A nanobody against ribosomal RNA small subunit methyltransferase G

The nanobody covered a patch of helices and loops on ribosomal RNA small subunit methyltransferase G from Nautiliales, where hydrophobic side chains lay among lysines, glutamates and a histidine. All structures and binding outcomes were computed, and none was tested by experiment.

Target sequence: MNKFDIFTNELLKWNKVHKFTNYKTPEEIREQIEDSLYPLEKIKHYKTALDIGTGAGFPGLVLAIAMPETKWYLVEPLKKRYSFLNYMKIKLNLDNVKIVPSRLEKADIDPVELITTRAVMPTSKIIEISRPYLEKNGKILLYKGSNALEELKEAKVNAEIISKGNRNYIFIKDI

Starting nanobody: QVQLQESGGGLVQAGGSLRLSCAASGNTYLLYYMGWYRQAPGKEREFVAAIYPNGSTNYADSVKGRFTISRDNAKNTVYLQMNSLKPEDTAVYYCASVGIGYWGQGTQVTVSS

Folding the sequences together gives this model.
Amino acid sequence: MNKFDIFTNELLKWNKVHKFTNYKTPEEIREQIEDSLYPLEKIKHYKTALDIGTGAGFPGLVLAIAMPETKWYLVEPLKKRYSFLNYMKIKLNLDNVKIVPSRLEKADIDPVELITTRAVMPTSKIIEISRPYLEKNGKILLYKGSNALEELKEAKVNAEIISKGNRNYIFIKDI
Amino acid sequence: QVQLQESGGGLVQAGGSLRLSCAASGNTYLLYYMGWYRQAPGKEREFVAAIYPNGSTNYADSVKGRFTISRDNAKNTVYLQMNSLKPEDTAVYYCASVGIGYWGQGTQVTVSS
């Protein structure tokens, strides 16, 4: 079994016991994996990356599985969530993953080359909290819904957008 | 769901060359970091080479300078050019999604002295 099959099965088990997420079927979880991976063709190799608010694994854990030579910091303050991430790190033997059980603003992490997030937060706020954690020439990848363009105009940043339906994957550079 | 199929293996004399191909089908956007592993009889499977979509590569020390990995993203195909082959390169060569764990069925490479 590949690591995404294992992750899917374990998340379903966790959901039955803890009502951890609203995903009830393997197909629903597969859709979230596919969403996480969709912009990956456009991602170059990065040595270090950080995911803000990884939750049950999206996108940060999924990306860490697909990018085994990238060091990933998964920043997640809620105990039920980071406990699951820690369990998955051990079960999948993800030596490239460090779970950081805090809010980003309080994390002790050296700057990274890539920051990702699917957090529900304005683009301008994401940029603000990310800036201390971003290496020079580092990039931010945002997983957004339908309002992405409006938020992006307000933030006045240099961005490339990839769209699929109502999903938008925003690469921000020159921060 | 992804399927990986290797081809191009065979018998070759020491010092010769072979080119392996790995064709991917299905949900190929799930395939980011692609690579080759090999397994000689009685040994553990070992890393050979891997390549990112942007062309960045990594090689095991034992093959560096002799093997070249490449990919054609439009054809969803990864290649391994093997030059200056040695008997110790004899193995079954597997295409894989590095990290994720999709595997091909393997292709035999045999290098005779």
């Amino acid at each position: 079994m590949n690591k995404f099959d294992i992750f899917t099965n374990e998340l379903l088990k966790w959901n039955k016991v803890h009502k951890f997420t609203n995903y009830k079927t393997p197909e629903e979880i597969r859709e979230q994996i596919e969403d996480s991976l969709y912009p990956l063709e456009k991602i170059k190799h990065y040595k270090t990356a950080l995911d803000i608010g990884t939750g049950a694994g999206f996108p940060g854990l999924v990306l860490a599985i697909a990018m085994p030579e990238t060091k990933w910091y998964l920043v997640e303050p809620l105990k039920k969530r980071y406990s699951f991430l820690n369990y998955m790190k051990i079960k999948l033997n993800l030596d490239n993953v460090k779970i950081v059980p805090s809010r980003l603003e309080k994390a002790d992490i050296d700057p990274v080359e890539l920051i990702t997030t699917r957090a529900v937060m304005p683009t301008s706020k994401i940029i603000e909290i990310s800036r201390p954690y971003l290496e020079k020439n580092g990039k931010i990848l945002l997983y957004k819904g339908s309002n992405a363009l409006e938020e992006l105009k307000e933030a006045k940043v240099n961005a490339e957008i990839i769209s699929k339906g109502n999903r938008n994957y925003i690469f921000i550079k020159d921060i | 769901q992804v399927q990986l199929q290797e081809s191009g293996g065979g018998l070759v004399q020491a010092g010769g060359s072979l080119r392996l191909s790995c064709a991917a089908s299905g949900n190929t956007y799930l395939l980011y970091y692609m690579g080759w592993y090999r397994q000689a009889p009685g040994k553990e499977r070992e890393f050979v080479a891997a390549i990112y979509p942007n062309g960045s590569t990594n090689y095991a020390d034992s093959v560096k300078g002799r093997f070249t990995i490449s990919r054609d993203n439009a054809k969803n195909t990864v290649y391994l050019q093997m030059n200056s082959l040695k008997p110790e390169d004899t193995a079954v060569y597997y295409c894989a999604s590095v990290g994720i764990g999709y595997w091909g069925q393997g292709t035999q490479v045999t290098v005779s002295s």

Numbering ran sequentially along each chain. Initially, CDR1 reached target E34, L37, L40, K44 and M67 to E69, CDR2 met target H45 and E69, and CDR3 met target N2 to F4 and A66. Each mutant of the binder was made from, and compared with, the best design so far, called the reference.

The first mutant combined V98I and I100E in CDR3. V98 had grazed target I65, A66 and P68, while I100 lay against target F4 and A66 and shared a backbone hydrogen bond with K3. The mutant was predicted to engage the target far less strongly than the reference. It had no reliable pose, so contacts could not explain the loss.

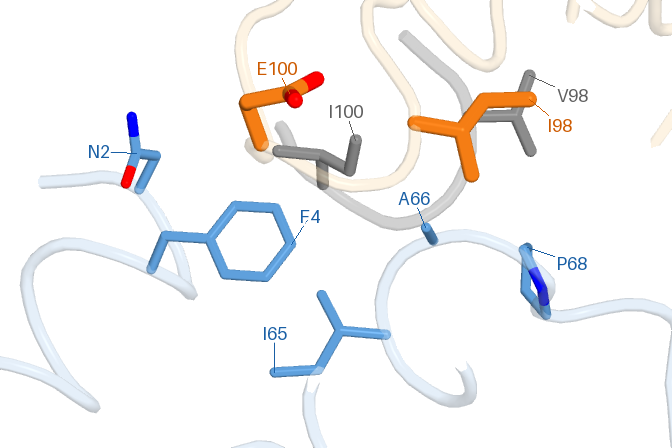
V98I and I100E near target F4, I65, A66 and P68, with old side chains gray, new ones orange and target residues blue. Throughout, dashed lines are the polar contacts of just the one model drawn; only those that persist from model to model count as bonds in the text.

G101Y replaced a CDR3 glycine that brushed target N2. The edit was expected to weaken binding greatly. The binder could not be placed with confidence, perhaps because the loop needed glycine's small size or flexibility.

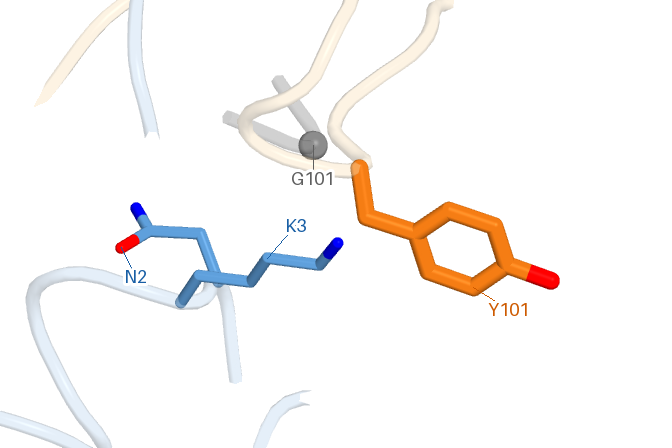
G101Y beside target N2 and K3.

Y52L in CDR2 came with G99D in CDR3. Y52 had hydrogen-bonded to target H45 and E69, and the G99 backbone to target K3. The pair was a heavy loser in predicted binding. No dependable pose emerged, and either the missing hydroxyl or the added carboxylate could have been responsible.

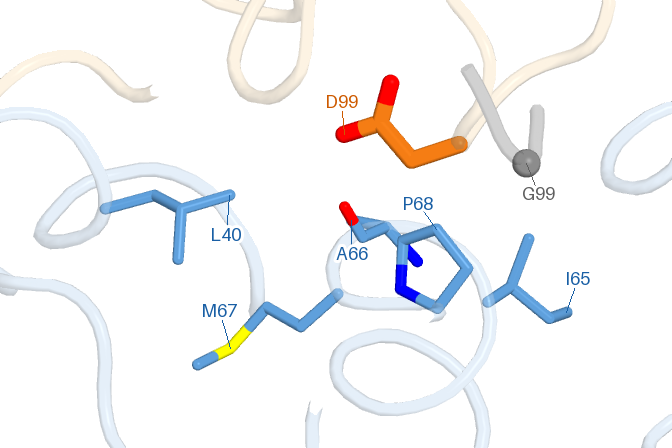
G99D laid onto the reference pose, near target L40 and I65 to P68.

N54D altered a CDR2 residue in faint contact with target K44 and H45. In the model, this mutant engaged the target more strongly, and it became the reference. The contacts stayed faint, suggesting that the gain came from placing a negative charge near the lysine and histidine.

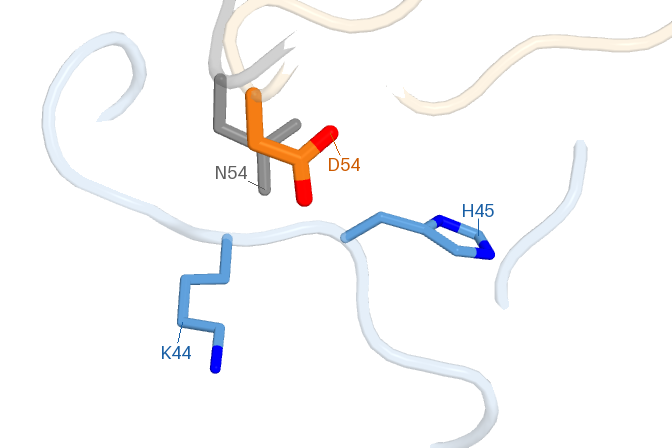
N54D beside target K44 and H45.

D54E lengthened that acid near target K44 and H45, and G101S replaced the glycine near target N2. Together they were expected to weaken binding sharply. No trustworthy pose resulted. A need for glycine at 101 would fit, although neither edit was isolated.

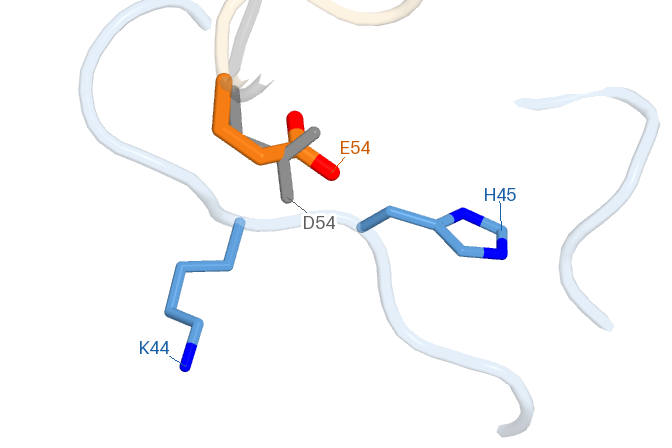
D54E laid onto the reference pose, beside target K44 and H45.

Y33L in CDR1 was paired with D54Q. Y33 had rested on target P68 and E69 and hydrogen-bonded to the latter, while D54 skimmed target K44 and H45. The pair was roughly neutral for predicted binding and was not kept. L33 retained the packing without the hydrogen bond, Q54 bonded to the target E41 backbone, and binder Y29 left target L37. These changes may have offset one another.

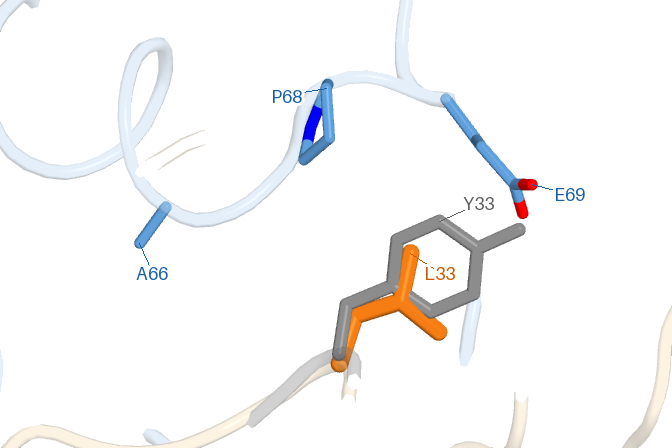
Y33L near target A66, P68 and E69.

P53S and S56H changed two CDR2 residues with no lasting target contact. The mutant was predicted to bind more strongly and became the reference. H56 lay against target H45, S53 grazed target L40 and I43, and binder D54 gained a hydrogen bond to H45. This fit plausibly outweighed the hydrogen bonds lost from binder Y52 to target H45 and from binder Y33 and N58 to target E69, though neither edit could be credited alone.

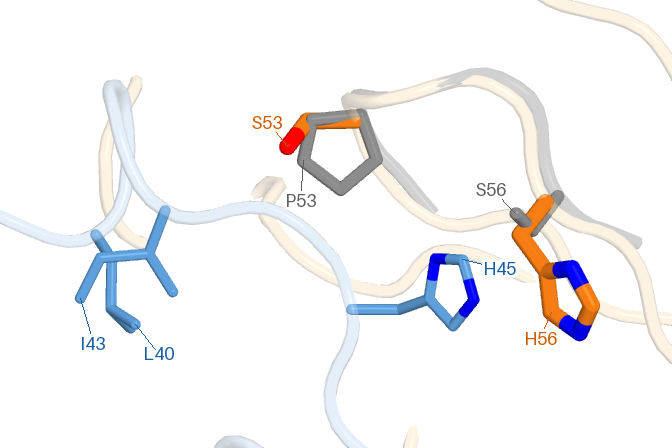
P53S and S56H near target L40, I43 and H45.

Y52T and D54S shortened two residues that met target H45, Y52 by packing and D54 also by hydrogen bonds. They were expected to weaken binding severely. The pose was uncertain, but the smaller side chains may have fallen short of that target loop.

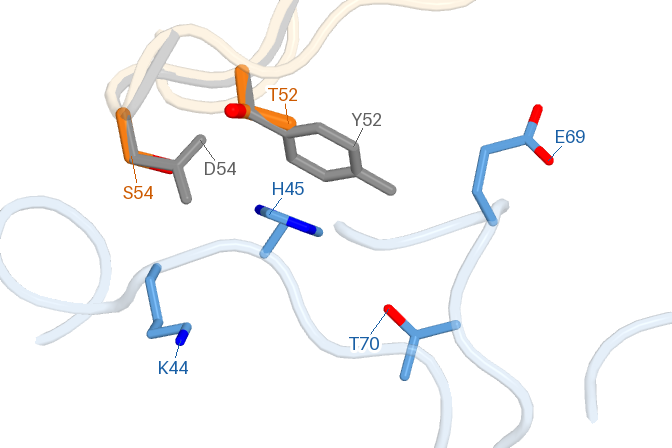
Y52T and D54S laid onto the reference pose, near target K44, H45 and E69.

G99I and I100Y enlarged CDR3, where G99 had lightly touched target K3, I65 and P68, and I100 had covered target F4 and A66. The prediction made this pair a loser by a wide margin. I99 took over F4 and A66, and Y100 met target F4 and L37. The bulk probably disturbed the wider fit, since binder Y33, D54 and Y102 lost contacts even as N58 regained target E69.

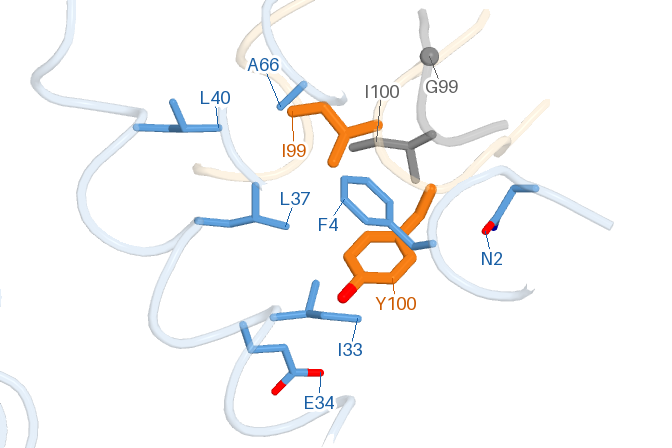
G99I and I100Y near target F4, L37 and A66, with the old binder laid onto the new pose.

Y32N in CDR1 accompanied D54E. Y32 had nestled against target L40, I43 and M67 and hydrogen-bonded to the K44 backbone, while D54 held target K44 and H45. Modelled binding fell far below that of the reference. No credible pose remained, and loss of the ring's hydrophobic contacts was one possible cause.

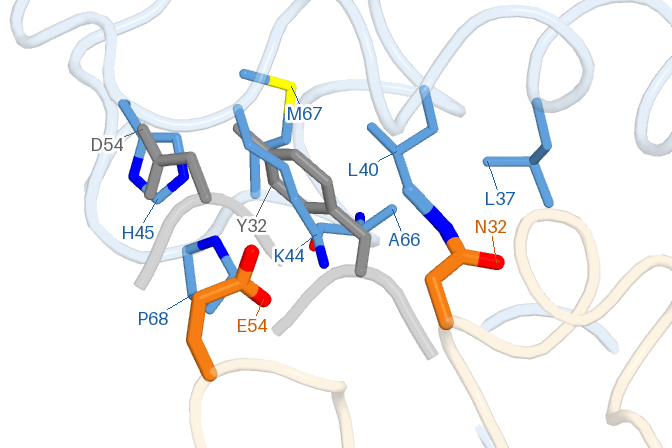
Y32N and D54E near target L40, K44, H45 and M67.

Y33T and S53D replaced the ring on target P68 and E69 and the serine near target L40 and I43. The edits were expected to weaken binding greatly. With the pose unresolved, lost packing could not be distinguished from the cost of a charge beside hydrophobic residues.

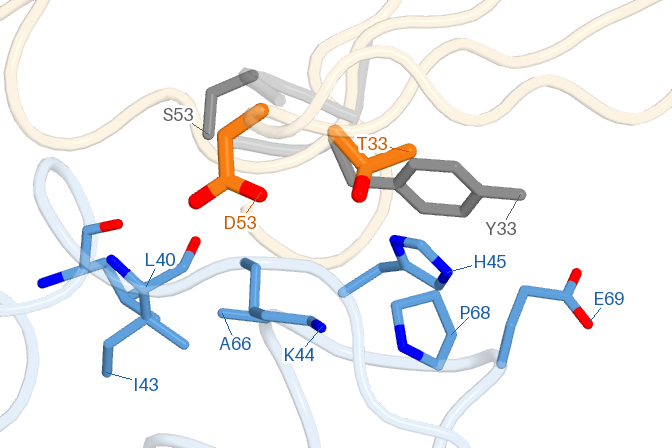
Y33T and S53D laid onto the reference pose, near target L40, I43, P68 and E69.

Y29S in CDR1 was combined with G101H. Y29 had spanned target E34, L37 and Y38, and G101 had brushed target N2. This mutant was a large loser in computed binding. S29 held only L37, adding a hydrogen bond to its backbone, and H101 scarcely reached target N2 and K3. Reduced helix coverage and loss of the glycine may both have mattered.

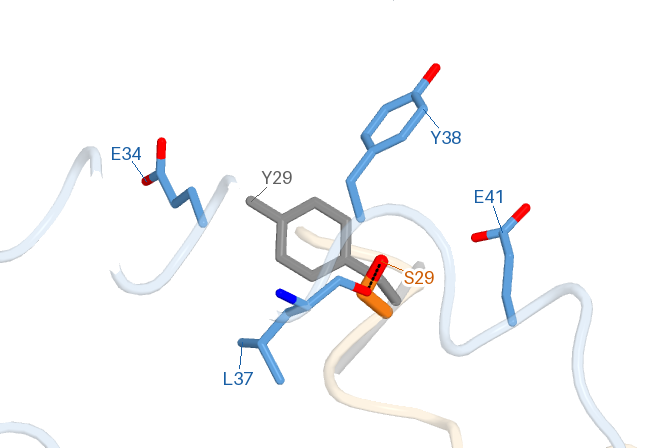
Y29S near target E34, L37, Y38 and E41.

L30F enlarged a CDR1 residue grazing target F4 and L37, and D54K reversed the charge against target K44 and H45. The mutant was predicted to engage the target much less strongly. The binder shifted, leaving F30 faintly touching target N2 and D5, and K54 without a stable partner. Repulsion from target K44 was a plausible contributor.

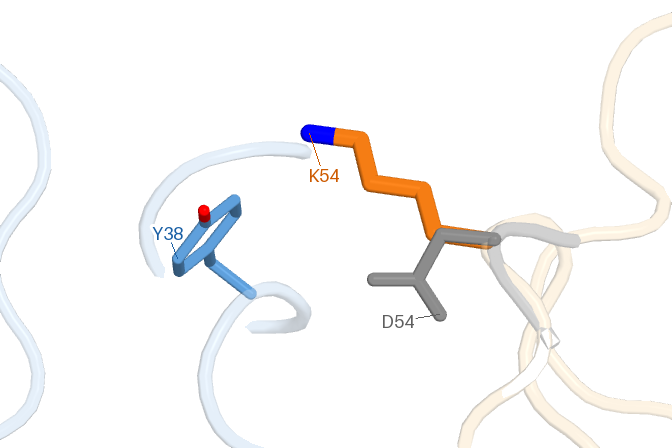
D54K with target Y38, the old binder laid onto the new pose.

Y52D and Y102I removed rings that had rested on target H45 and N2, respectively. They were expected to weaken binding substantially. No pose was reliable, although lost packing or an acid near target E69 could account for the result.

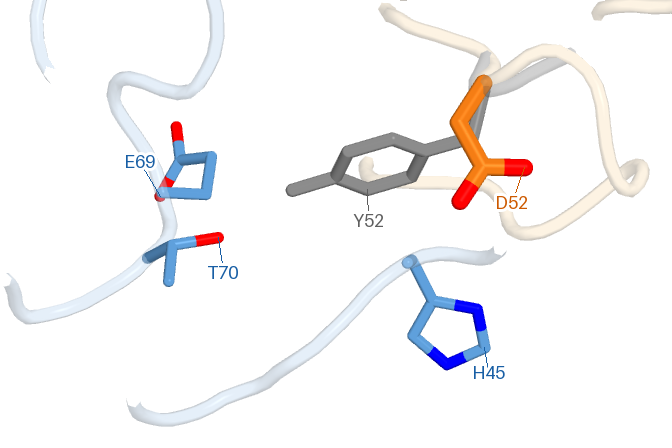
Y52D laid onto the reference pose, near target H45, E69 and T70.

A50S in CDR2 came with I100E. A50 had lacked a steady partner, while I100 contacted target F4, A66 and the K3 backbone. The pair was a winner in predicted binding and became the reference. E100 kept the backbone bond and formed a salt bridge with K3, while binder S50 and Y52 hydrogen-bonded to target E69. These polar pairings apparently outweighed contacts lost by binder Y33, D54 and Y102. The earlier loss with I100E may therefore have reflected V98I or the different CDR2.

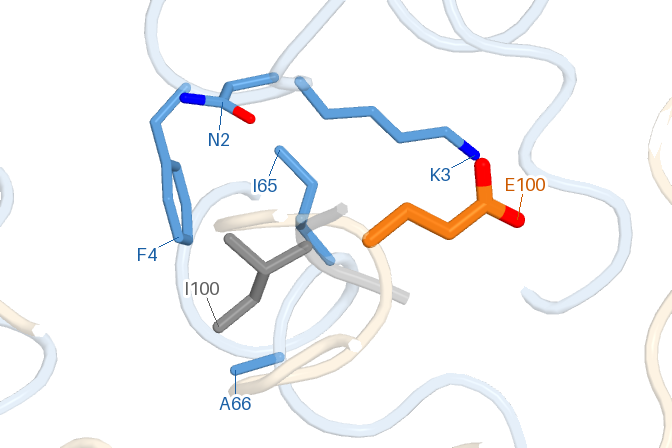
I100E near target K3, F4 and A66.

Y32R replaced the ring lying among target L40, I43, K44 and M67. In the model, this mutant bound far less strongly. R32 hydrogen-bonded to the target L40 and I43 backbones but gave up K44 and M67, and binder T28 and Y29 lost target E41. This largely hydrophobic site seemed to suit tyrosine better than a flexible, charged chain.

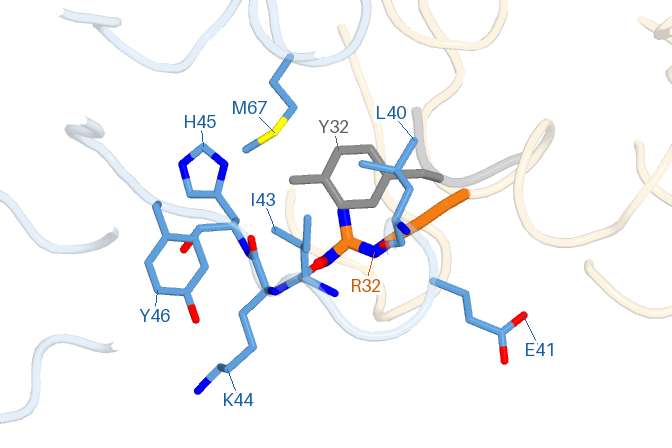
Y32R among target L40, E41, I43, K44 and M67.

Y32F and N58W changed residues that had hydrogen-bonded to the target K44 backbone and target E69, respectively. The pair was expected to weaken binding sharply. It gave no convincing pose, and either the missing hydroxyl or the bulky tryptophan might have been the cause.

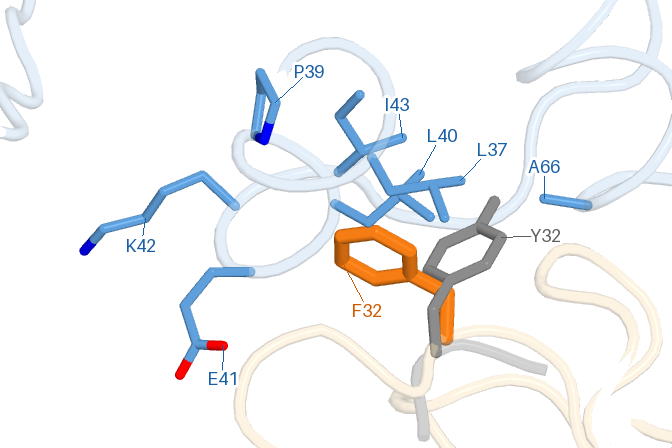
Y32F laid onto the reference pose, near target L37, L40, I43 and A66.

E100I restored isoleucine in place of the glutamate paired with target K3. It was a heavy loser in predicted binding. I100 kept the backbone bond and regained target F4 and A66, but the salt bridge disappeared, as did the bond from binder S50 to target E69. This single edit showed that E100 mattered in this background, probably through its charge.

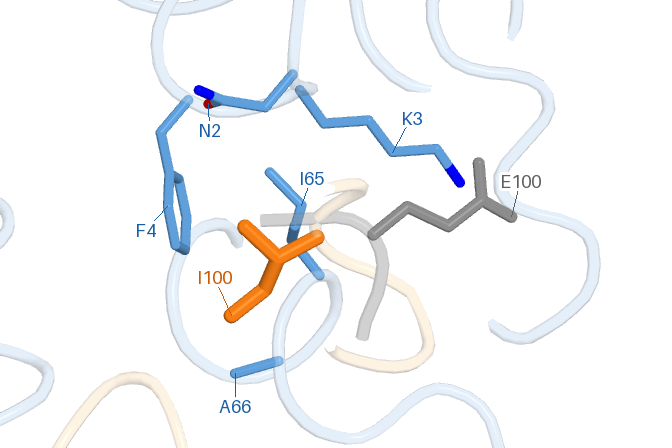
E100I near target K3, F4 and A66.

The best design carried A50S, P53S, N54D, S56H and I100E. It was predicted to bind far better than the starting nanobody, with a confidently modelled interface.

Final nanobody: QVQLQESGGGLVQAGGSLRLSCAASGNTYLLYYMGWYRQAPGKEREFVASIYSDGHTNYADSVKGRFTISRDNAKNTVYLQMNSLKPEDTAVYYCASVGEGYWGQGTQVTVSS

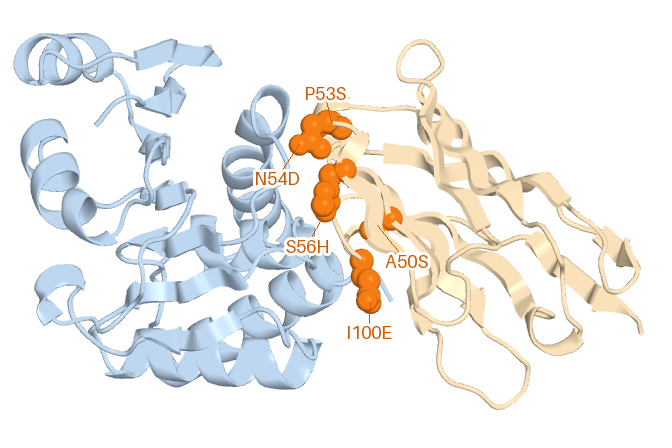
The final complex, with the target pale blue, the binder pale orange and the side chains that differ from the start as orange spheres.

Overall, the predictions favored aromatic CDR1 residues on the hydrophobic surface: Y29 along target L37 to E41, Y32 against target L40, I43 and M67 with a hydrogen bond to the K44 backbone, and Y33 on target P68, where leucine was tolerated alongside D54Q. Binder V98 covered target F4 and A66. Around these contacts they favored complementary polar groups, with E100 at target K3, D54 at target K44 and H45, the rings of Y52 and H56 on H45, and hydrogen-bond donors S50, Y52 and N58 at target E69. They disfavored mutants that replaced binder Y32 or Y52, added side chains at G99 or G101, shrank Y29 or put lysine at 54, although much of that evidence came from paired edits.